An arginine on a helix of HmoA, a heme-degrading monooxygenase from Actinomycetes, sits among glutamates, a lysine and another arginine, beside a stretch of strands. A nanobody is modelled against this charged surface.

Target: MSARIVFLIRVPAERTDDFLTAYEKIRYEVAGGVPGHLKDQVCQSATDPEQWLITSEWANLDAFLAWEAGEEHRELVKPMRECITEARSLRFHIRQETSSPS

Starting nanobody: QVKLEESGGGSVQAGGSLRLSCAASGHTFSIYAMGWFRQVPGKEREGVARIISSSGVAWYADSVRDRFTISQDNAKNTVYLQMNSLKLEDTAIYYCTLEAWTEGGGWTALEVWGQGTQVTVSS

Structure prediction before any mutation:
């Protein structure tokens, strides 16, 4: 059962460029080599420029949890964590999914 | 202001066992993960084991997988490393690590290292 991870975070306005630079490395390392990763998005609030959302989709929750525990994850996300002042991680099983026809 | 206190190191013959403990104490923090690194003098530190507090999911380096077990007691902010079937190459200084959030004016990432405890394995 595929999973969605939601990471609700705050980034001070003066740290925005540092945060995006740190996440650039994370996104390509994860997309290129982590078993079970499907996609992710970094979103900034339309009304509060310090509020951010990172959401990711995984083949299953266990794939995310194994990646999260690993030493490679620890080292990779460290510069990003130093830009964040508040964080909340939410984890979901995807029960239904709908895509618009193209 | 957050401190780690390691214990349980010492000398043991190859094939023996040791159990390391590490307790986190200090003002206002929320644990994300705890773990262990080790260092042989003249070499770089290497990760040994890490546990995510909320899930209890653990990671182990390949060199210790199946011999070492990391566990946690969240009520005591304590992590343990059970080291079985010890080998000469396990001789090192073992460092406890804490990854946490602290409330010093907002939530801020915090990384703390212990002072290290010696583990010596002899034949």
């Amino acid at each position: 059962m595929s999973a969605r991870i939601v990471f609700l975070i705050r980034v001070p306005a003066e740290r925005t460029d540092d945060f995006l630079t740190a996440y650039e490395k994370i996104r390509y390392e994860v997309a290129g080599g982590v078993p079970g990763h499907l996609k992710d998005q970094v979103c900034q609030s339309a009304t509060d420029p310090e509020q951010w959302l990172i959401t990711s989709e995984w083949a299953n929750l266990d794939a995310f949890l194994a990646w999260e525990a690993g030493e490679e994850h620890r080292e990779l996300v460290k510069p990003m964590r130093e830009c964040i002042t508040e964080a909340r991680s939410l984890r979901f099983h995807i029960r239904q999914e709908t895509s618009s026809p193209s | 202001q957050v401190k780690l206190e390691e214990s349980g190191g010492g000398s043991v013959q190859a094939g023996g066992s040791l159990r390391l403990s590490c307790a986190a104490s200090g003002h206002t923090f929320s644990i994300y993960a705890m773990g262990w690194f080790r260092q042989v003098p003249g070499k770089e530190r290497e990760g040994v084991a890490r546990i995510i507090s909320s899930s209890g999911v653990a990671w182990y380096a390949d060199s210790v997988r199946d011999r070492f077990t990391i566990s946690q007691d969240n009520a005591k902010n304590t992590v343990y490393l059970q080291m079985n079937s010890l080998k000469l190459e396990d001789t090192a200084i073992y460092y406890c690590t804490l990854e946490a959030w602290t409330e010093g004016g907002g939530w801020t990432a915090l990384e703390v290292w212990g002072q290290g405890t010696q583990v010596t394995v002899s034949s």

Nothing here is measured: structures are computed, and each swap's effect is inferred from the modelled interface. Numbering runs sequentially along each chain, not by an antibody scheme. Each mutant is compared with the parent, the best design so far, and its swaps come together, so their separate effects remain uncertain.

Assuming the nanobody carried p.Trp59Ala and p.Glu111Leu, would it outbind the parent?

Prediction: Probably not; it falls far short. In CDR2, Trp59 covers target Ala69, Gly70 and Glu71, whereas alanine reaches only Ala69. In CDR3, leucine cannot keep Glu111's salt bridges to target Arg74 and Lys78.

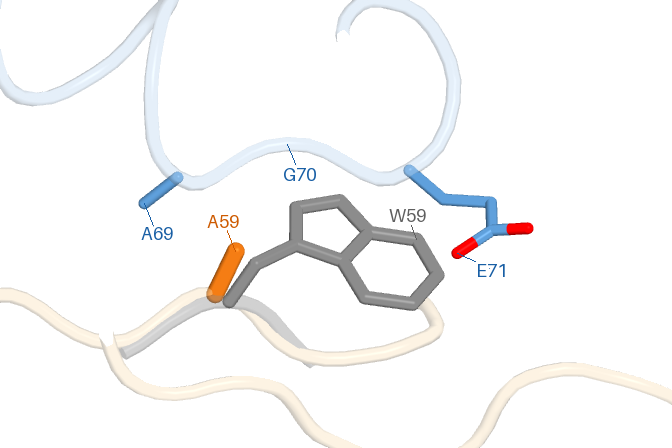
The p.Trp59Ala swap by target Ala69, Gly70 and Glu71, with the old side chain gray, the new orange and the target blue. Each close-up shows one of several predicted models, with close polar atoms joined by dashes; a bond that most other predictions lack is treated as absent in the text.

If you tried p.Trp107Ser and p.Ala109Tyr in CDR3, what would you anticipate?

Prediction: An improvement, making this the parent. Ser107 keeps the backbone hydrogen bond to target Thr85, which needs no large side chain. Tyr109 lies against target Arg81, as alanine does, but adds a hydrogen bond. The nanobody's Tyr32 also engages Arg81, so better cradling of that arginine may explain the gain.

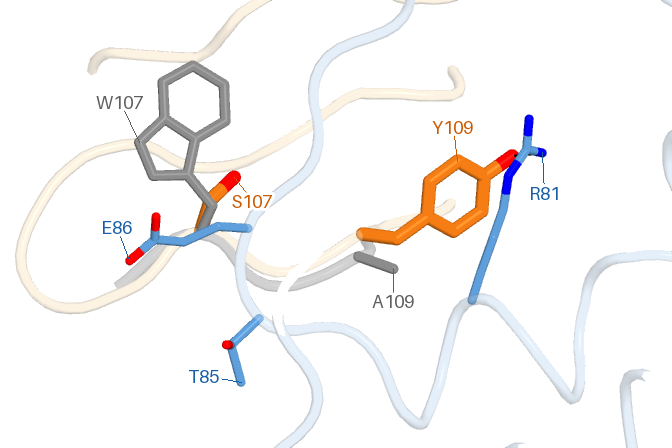
The p.Trp107Ser and p.Ala109Tyr swaps by target Arg81 and Thr85.

True or false: p.Tyr32Asn with p.Ser107Arg favors binding.

Prediction: False; binding weakens. In CDR1, Tyr32 touches and hydrogen-bonds to target Glu68 and Arg81, while the shorter asparagine only grazes Arg81. Arg107 gives up the backbone bond to target Thr85.

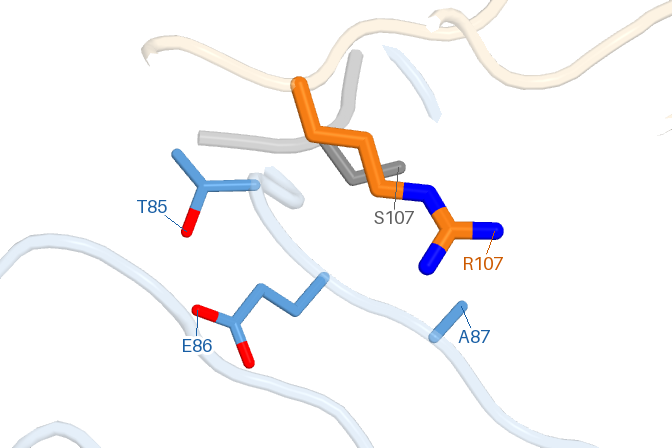
The p.Ser107Arg swap by target Thr85, Glu86 and Ala87.

Do p.Tyr32Arg and p.Val57Ile make a better or a worse binder?

Prediction: A much worse one. Arg32 forms a salt bridge with target Glu68 but brings positive charge near target Arg81, a likely cost that neutral tyrosine avoids. In CDR2, Ile57 rests on target Leu65 just as valine does.

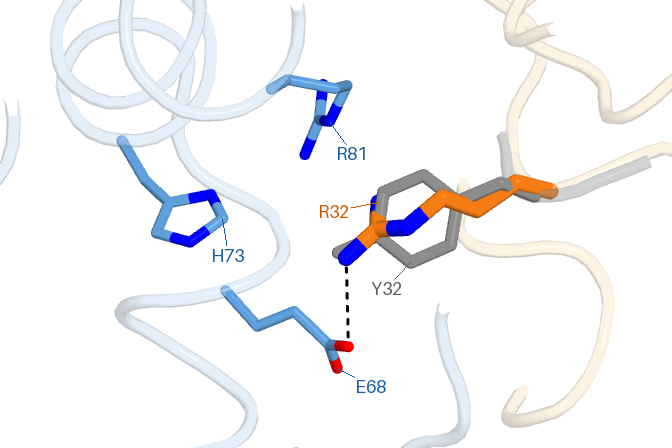
The p.Tyr32Arg swap by target Glu68, His73 and Arg81.

Would a mutant built with p.Tyr32Phe, p.Tyr109His and p.Glu111Lys beat the parent?

Prediction: Probably not, by a wide margin. No reliable pose emerges, so the new contacts are unknown. Chemically, Phe32 lacks the hydroxyl for bonding to target Glu68 and Arg81, His109 has less reach, and Lys111 could repel target Arg74 and Lys78.

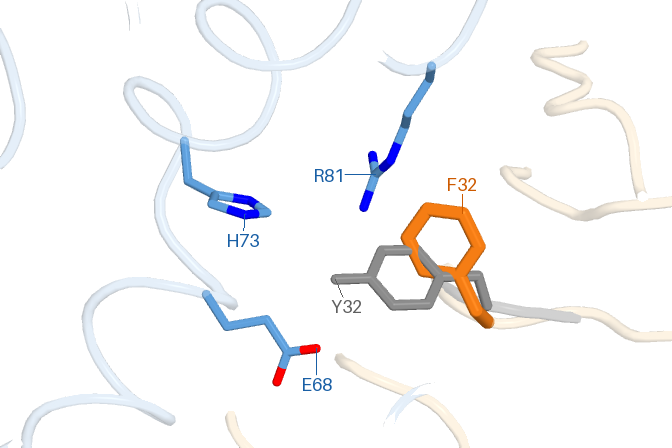
The p.Tyr32Phe swap, laid onto the parent's pose, by target Glu68, His73 and Arg81.

What would you expect from p.Ser55Gly with p.Ser107Tyr?

Prediction: A decline. In CDR2, Gly55 loses only serine's faint touch on target Leu65. Tyr107 forfeits the backbone bond to target Thr85, and the nanobody's Tyr32 and Trp101 no longer lean on target Arg81.

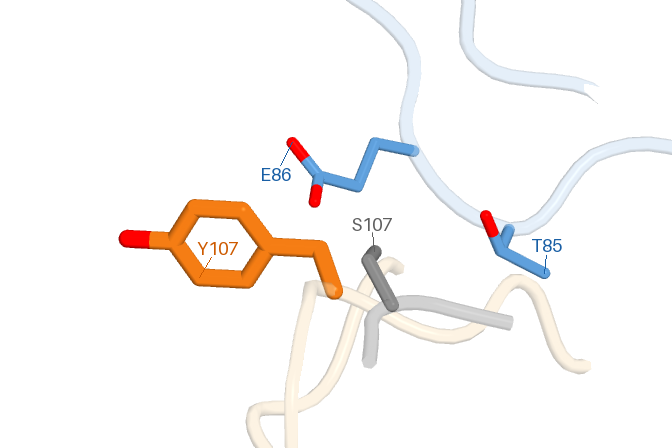
The p.Ser107Tyr swap by target Thr85 and Glu86.

True or false: p.Ser55Asp, p.Thr102Ser and p.Ser107Phe together favor binding.

Prediction: True, and this mutant becomes the parent. Asp55 forms a salt bridge with target Arg91 on a strand, and Phe107 trades the backbone bond for side-chain contact with target Thr85. CDR3 position 102 makes no lasting contact either way. The pose shifts: the nanobody's Tyr32 leaves target Arg81 for Ser89, and its framework Arg45 pairs with target Glu71. The new charge pairs plausibly help.

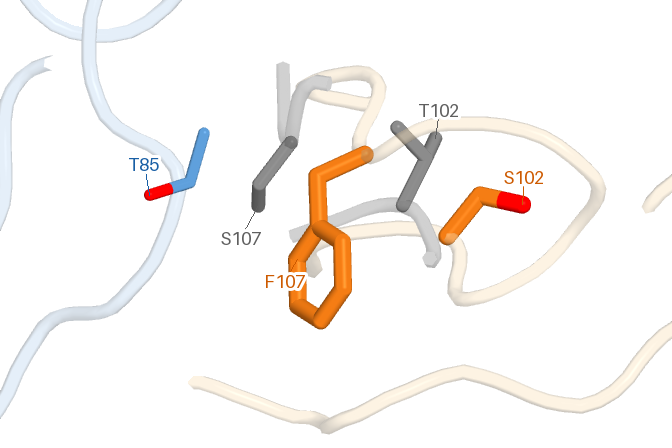
The p.Ser107Phe and p.Thr102Ser swaps by target Thr85, with the old binder laid onto the new pose.

Is the binder better or worse with p.Tyr32Phe, p.Asp55Ala and p.Thr97Ser?

Prediction: Far worse. Phe32 still touches target Glu68 but cannot hydrogen-bond to it or to Ser89. Ala55 exchanges the bridge to target Arg91 for contact with Leu65, and CDR3's Ser97 loses threonine's hydrogen bond to target Arg74. The pose moves, parting the nanobody's Arg45 from target Glu71.

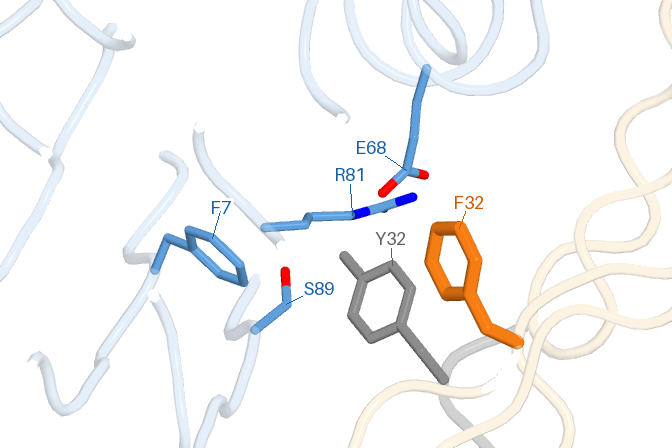
The p.Tyr32Phe swap by target Phe7, Glu68, Arg81 and Ser89.

Assuming p.Arg50Lys and p.Ala58Pro were made in CDR2, would the mutant outbind the parent?

Prediction: Probably not; it trails badly. Arg50 lies against target Glu68 and Ala69 and forms a salt bridge with Glu68, which lysine only brushes despite its equal charge. Pro58, like alanine, skims target Leu65, though it may strain the backbone.

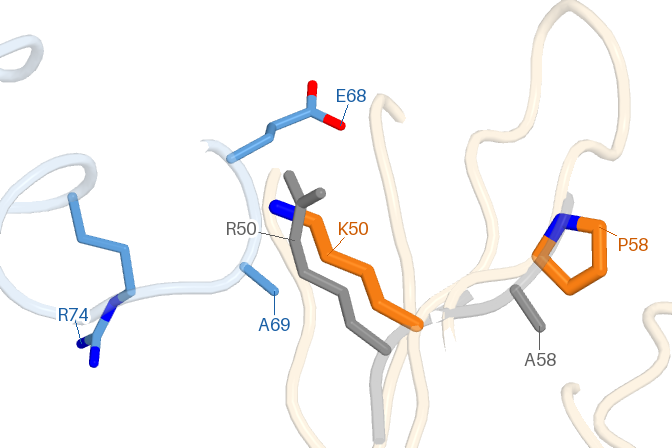
The p.Arg50Lys and p.Ala58Pro swaps by target Glu68, Ala69 and Arg74.

If you tried p.Tyr32Glu, p.Asp55Ser and p.Phe107Trp, what would happen to binding?

Prediction: A steep decline. Glu32 abandons tyrosine's bonds to target Glu68 and Ser89, perhaps repelled by Glu68. Ser55 loses the bridge to target Arg91, and in the shifted pose the bulkier Trp107 hardly meets target Thr85.

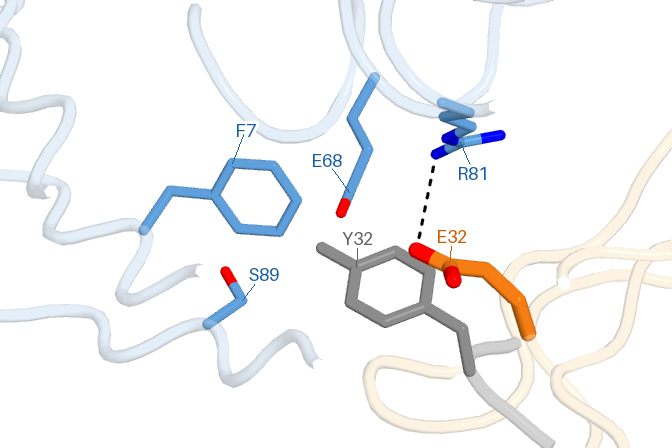
The p.Tyr32Glu swap by target Phe7, Glu68, Arg81 and Ser89.

True or false: p.Asp55Ser with p.Glu111Val favors binding.

Prediction: False; it strongly disfavors binding. Removing these carboxylates breaks the salt bridges from position 55 to target Arg91 and from 111 to target Arg74 and Lys78. The pose slips, and the nanobody's Tyr32 returns from target Ser89 to Arg81.

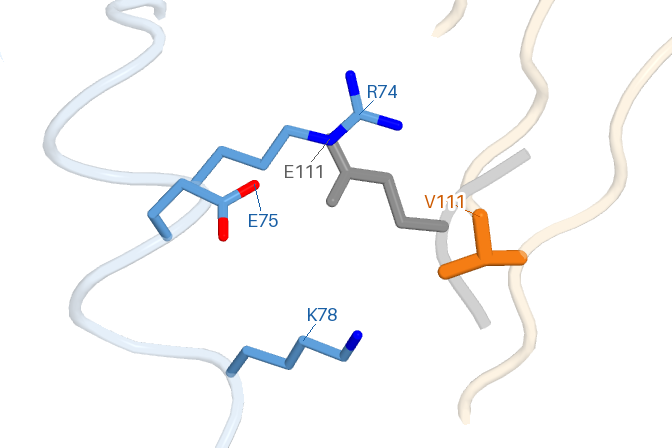
The p.Glu111Val swap by target Arg74, Glu75 and Lys78.

Would you judge p.Asp55Asn with p.Val57Thr a better or a worse binder?

Prediction: A much worse one. Asparagine has aspartate's shape without its charge and only grazes target Arg91. Thr57 keeps contact with target Leu65 and adds Ala69. The pose shifts, as in the other mutants losing Asp55, suggesting that its charge holds the arrangement.

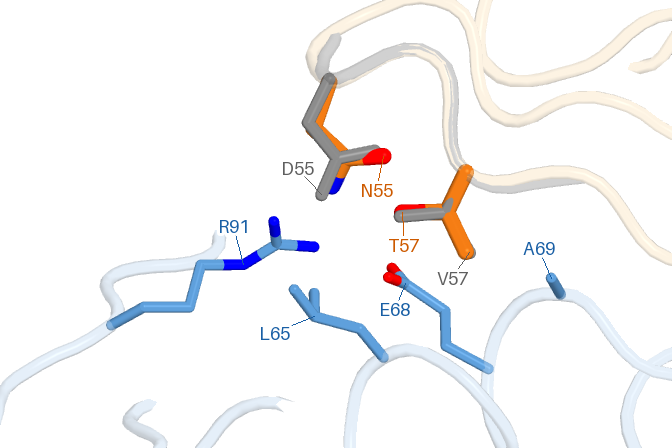
The p.Val57Thr and p.Asp55Asn swaps by target Leu65, Glu68, Ala69 and Arg91, with the old binder laid onto the new pose.

Built with p.Ala58Thr and p.Glu111Asp, would the nanobody beat the parent?

Prediction: Most likely, yes, and it takes over as parent. The shorter Asp111 keeps the bridges to target Arg74 and Lys78 without glutamate's closeness to target Glu75, which may ease repulsion. The nanobody's Leu98 backbone and framework Trp113 also gain contact with Arg74. Thr58 remains marginal beside target Leu65.

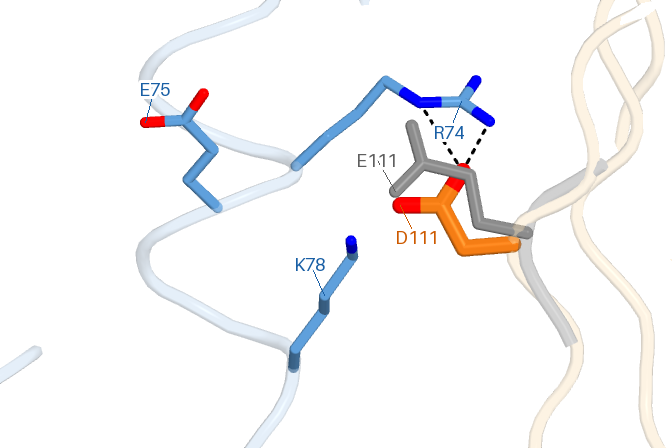
The p.Glu111Asp swap by target Arg74, Glu75 and Lys78.

What outcome would you anticipate from p.Arg50Lys, p.Trp59His and p.Phe107Asn?

Prediction: A decline. Lys50 bonds to the backbone of target Glu68 but loses the salt bridge. His59 meets target Leu65, Ala66 and Ala69 as tryptophan does, with a smaller, more polar ring. Asn107 adds a hydrogen bond to target Thr85's backbone, apparently too little to compensate.

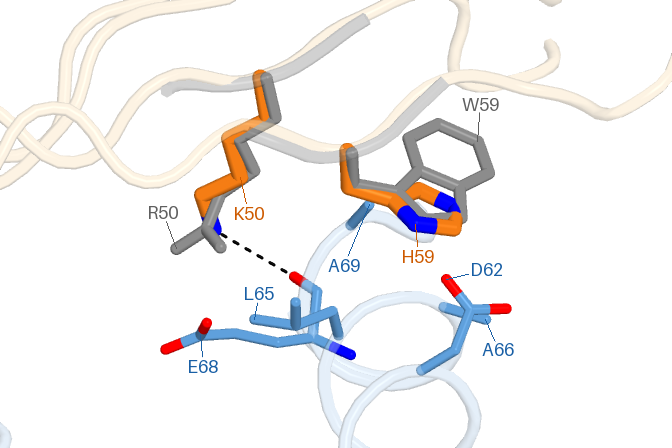
The p.Trp59His and p.Arg50Lys swaps by target Leu65, Ala66, Glu68 and Ala69.

True or false: p.Tyr32Lys with p.Arg50Lys favors binding.

Prediction: False; binding suffers greatly. The mutant has no dependable pose, so contacts cannot explain the result. In the parent, Tyr32 nestles against target Phe7, Glu68 and Ser89 while Arg50 pairs with Glu68; flexible lysines may replace neither ring nor guanidinium.

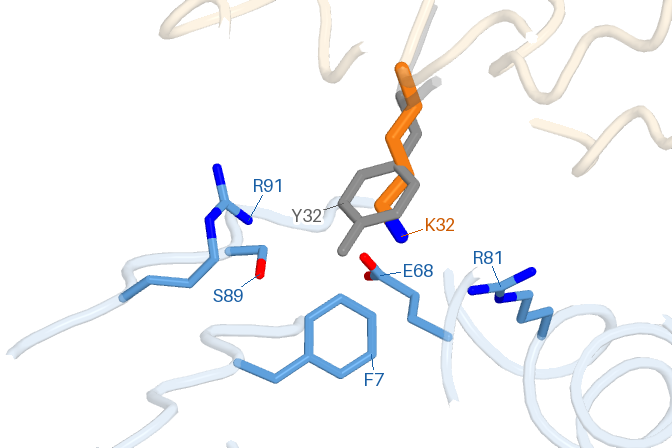
The p.Tyr32Lys swap by target Phe7, Glu68, Arg81 and Ser89.

Do p.Asp55Ser, p.Phe107Pro and p.Tyr109Pro leave the binder better or worse?

Prediction: Far worse. Ser55 surrenders the bridge to target Arg91, and the pose shifts. The prolines still touch target Thr85, Arg81 and Glu82, but Pro109 lacks tyrosine's hydrogen bond to Arg81, and either may distort CDR3.

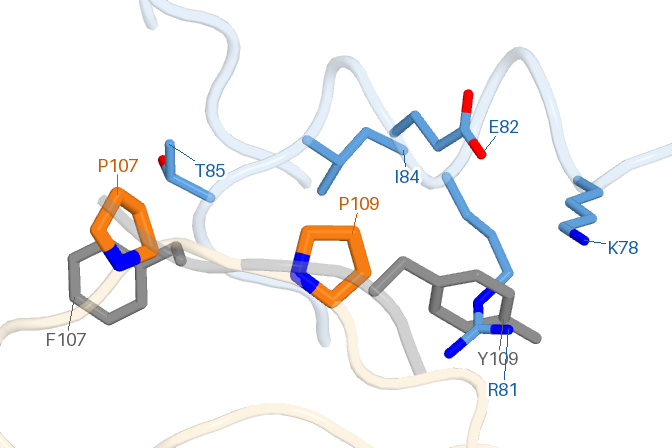
The p.Tyr109Pro and p.Phe107Pro swaps by target Arg81, Glu82 and Thr85.

Assuming p.Tyr32Asn, p.Ile52Gly and p.Asp111Glu were combined, would they surpass the parent?

Prediction: Probably not; they fall far short. Asn32 loses target Phe7, Glu68 and Ser89, and CDR2's Gly52 lacks isoleucine's contact with target Arg91. Glu111 bridges to target Arg74 but not Lys78, and again sits near the like-charged Glu75.

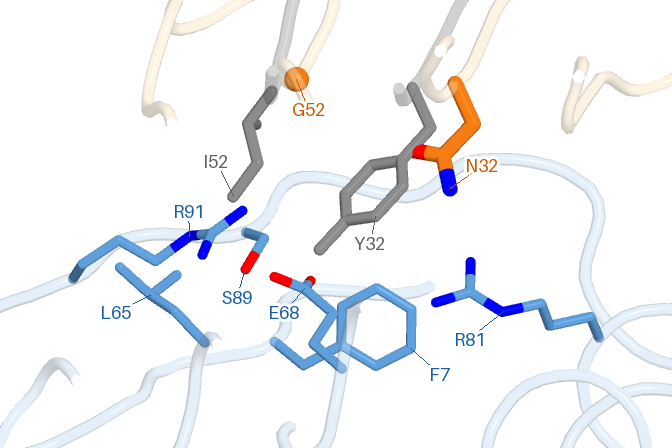
The p.Tyr32Asn and p.Ile52Gly swaps by target Phe7, Glu68, Ser89 and Arg91.

The best design overall carries p.Ser55Asp, p.Ala58Thr, p.Thr102Ser, p.Trp107Phe, p.Ala109Tyr and p.Glu111Asp. It is predicted to bind far better than the start, with a confidently modelled interface.

Final nanobody: QVKLEESGGGSVQAGGSLRLSCAASGHTFSIYAMGWFRQVPGKEREGVARIISSDGVTWYADSVRDRFTISQDNAKNTVYLQMNSLKLEDTAIYYCTLEAWSEGGGFTYLDVWGQGTQVTVSS

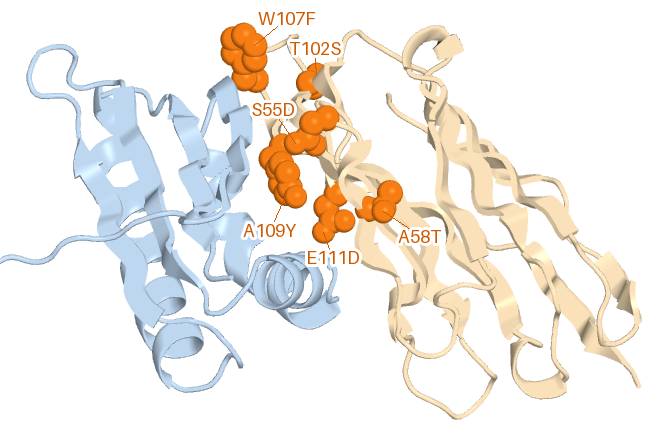
The whole final complex, target pale blue and binder pale orange, with side chains that differ from the start as orange spheres.

The predictions favor a binder that answers this target's basic residues with carboxylates: Asp55 for target Arg91, Glu99 for target Arg74 and Arg81, and a short Asp111 for target Arg74 and Lys78, clear of Glu75. In return, the nanobody's Arg50 and Arg45 pair with target Glu68 and Glu71.

Aromatic side chains supply much of the remaining modelled fit: Tyr32, with ring and hydroxyl, at target Phe7, Glu68 and Ser89; Tyr109 and Trp101 at target Arg81; and Trp59 over target Leu65, Ala66 and Ala69. Phe107 sits well on target Thr85, though serine also features in a predicted gain there, while positions 58 and 102 contribute little direct contact.

Although no swap is tested alone, the predictions argue against replacing Tyr32, removing the negative charge at 55 or 111, shrinking Trp59, putting lysine at 50, or introducing prolines into these binding loops.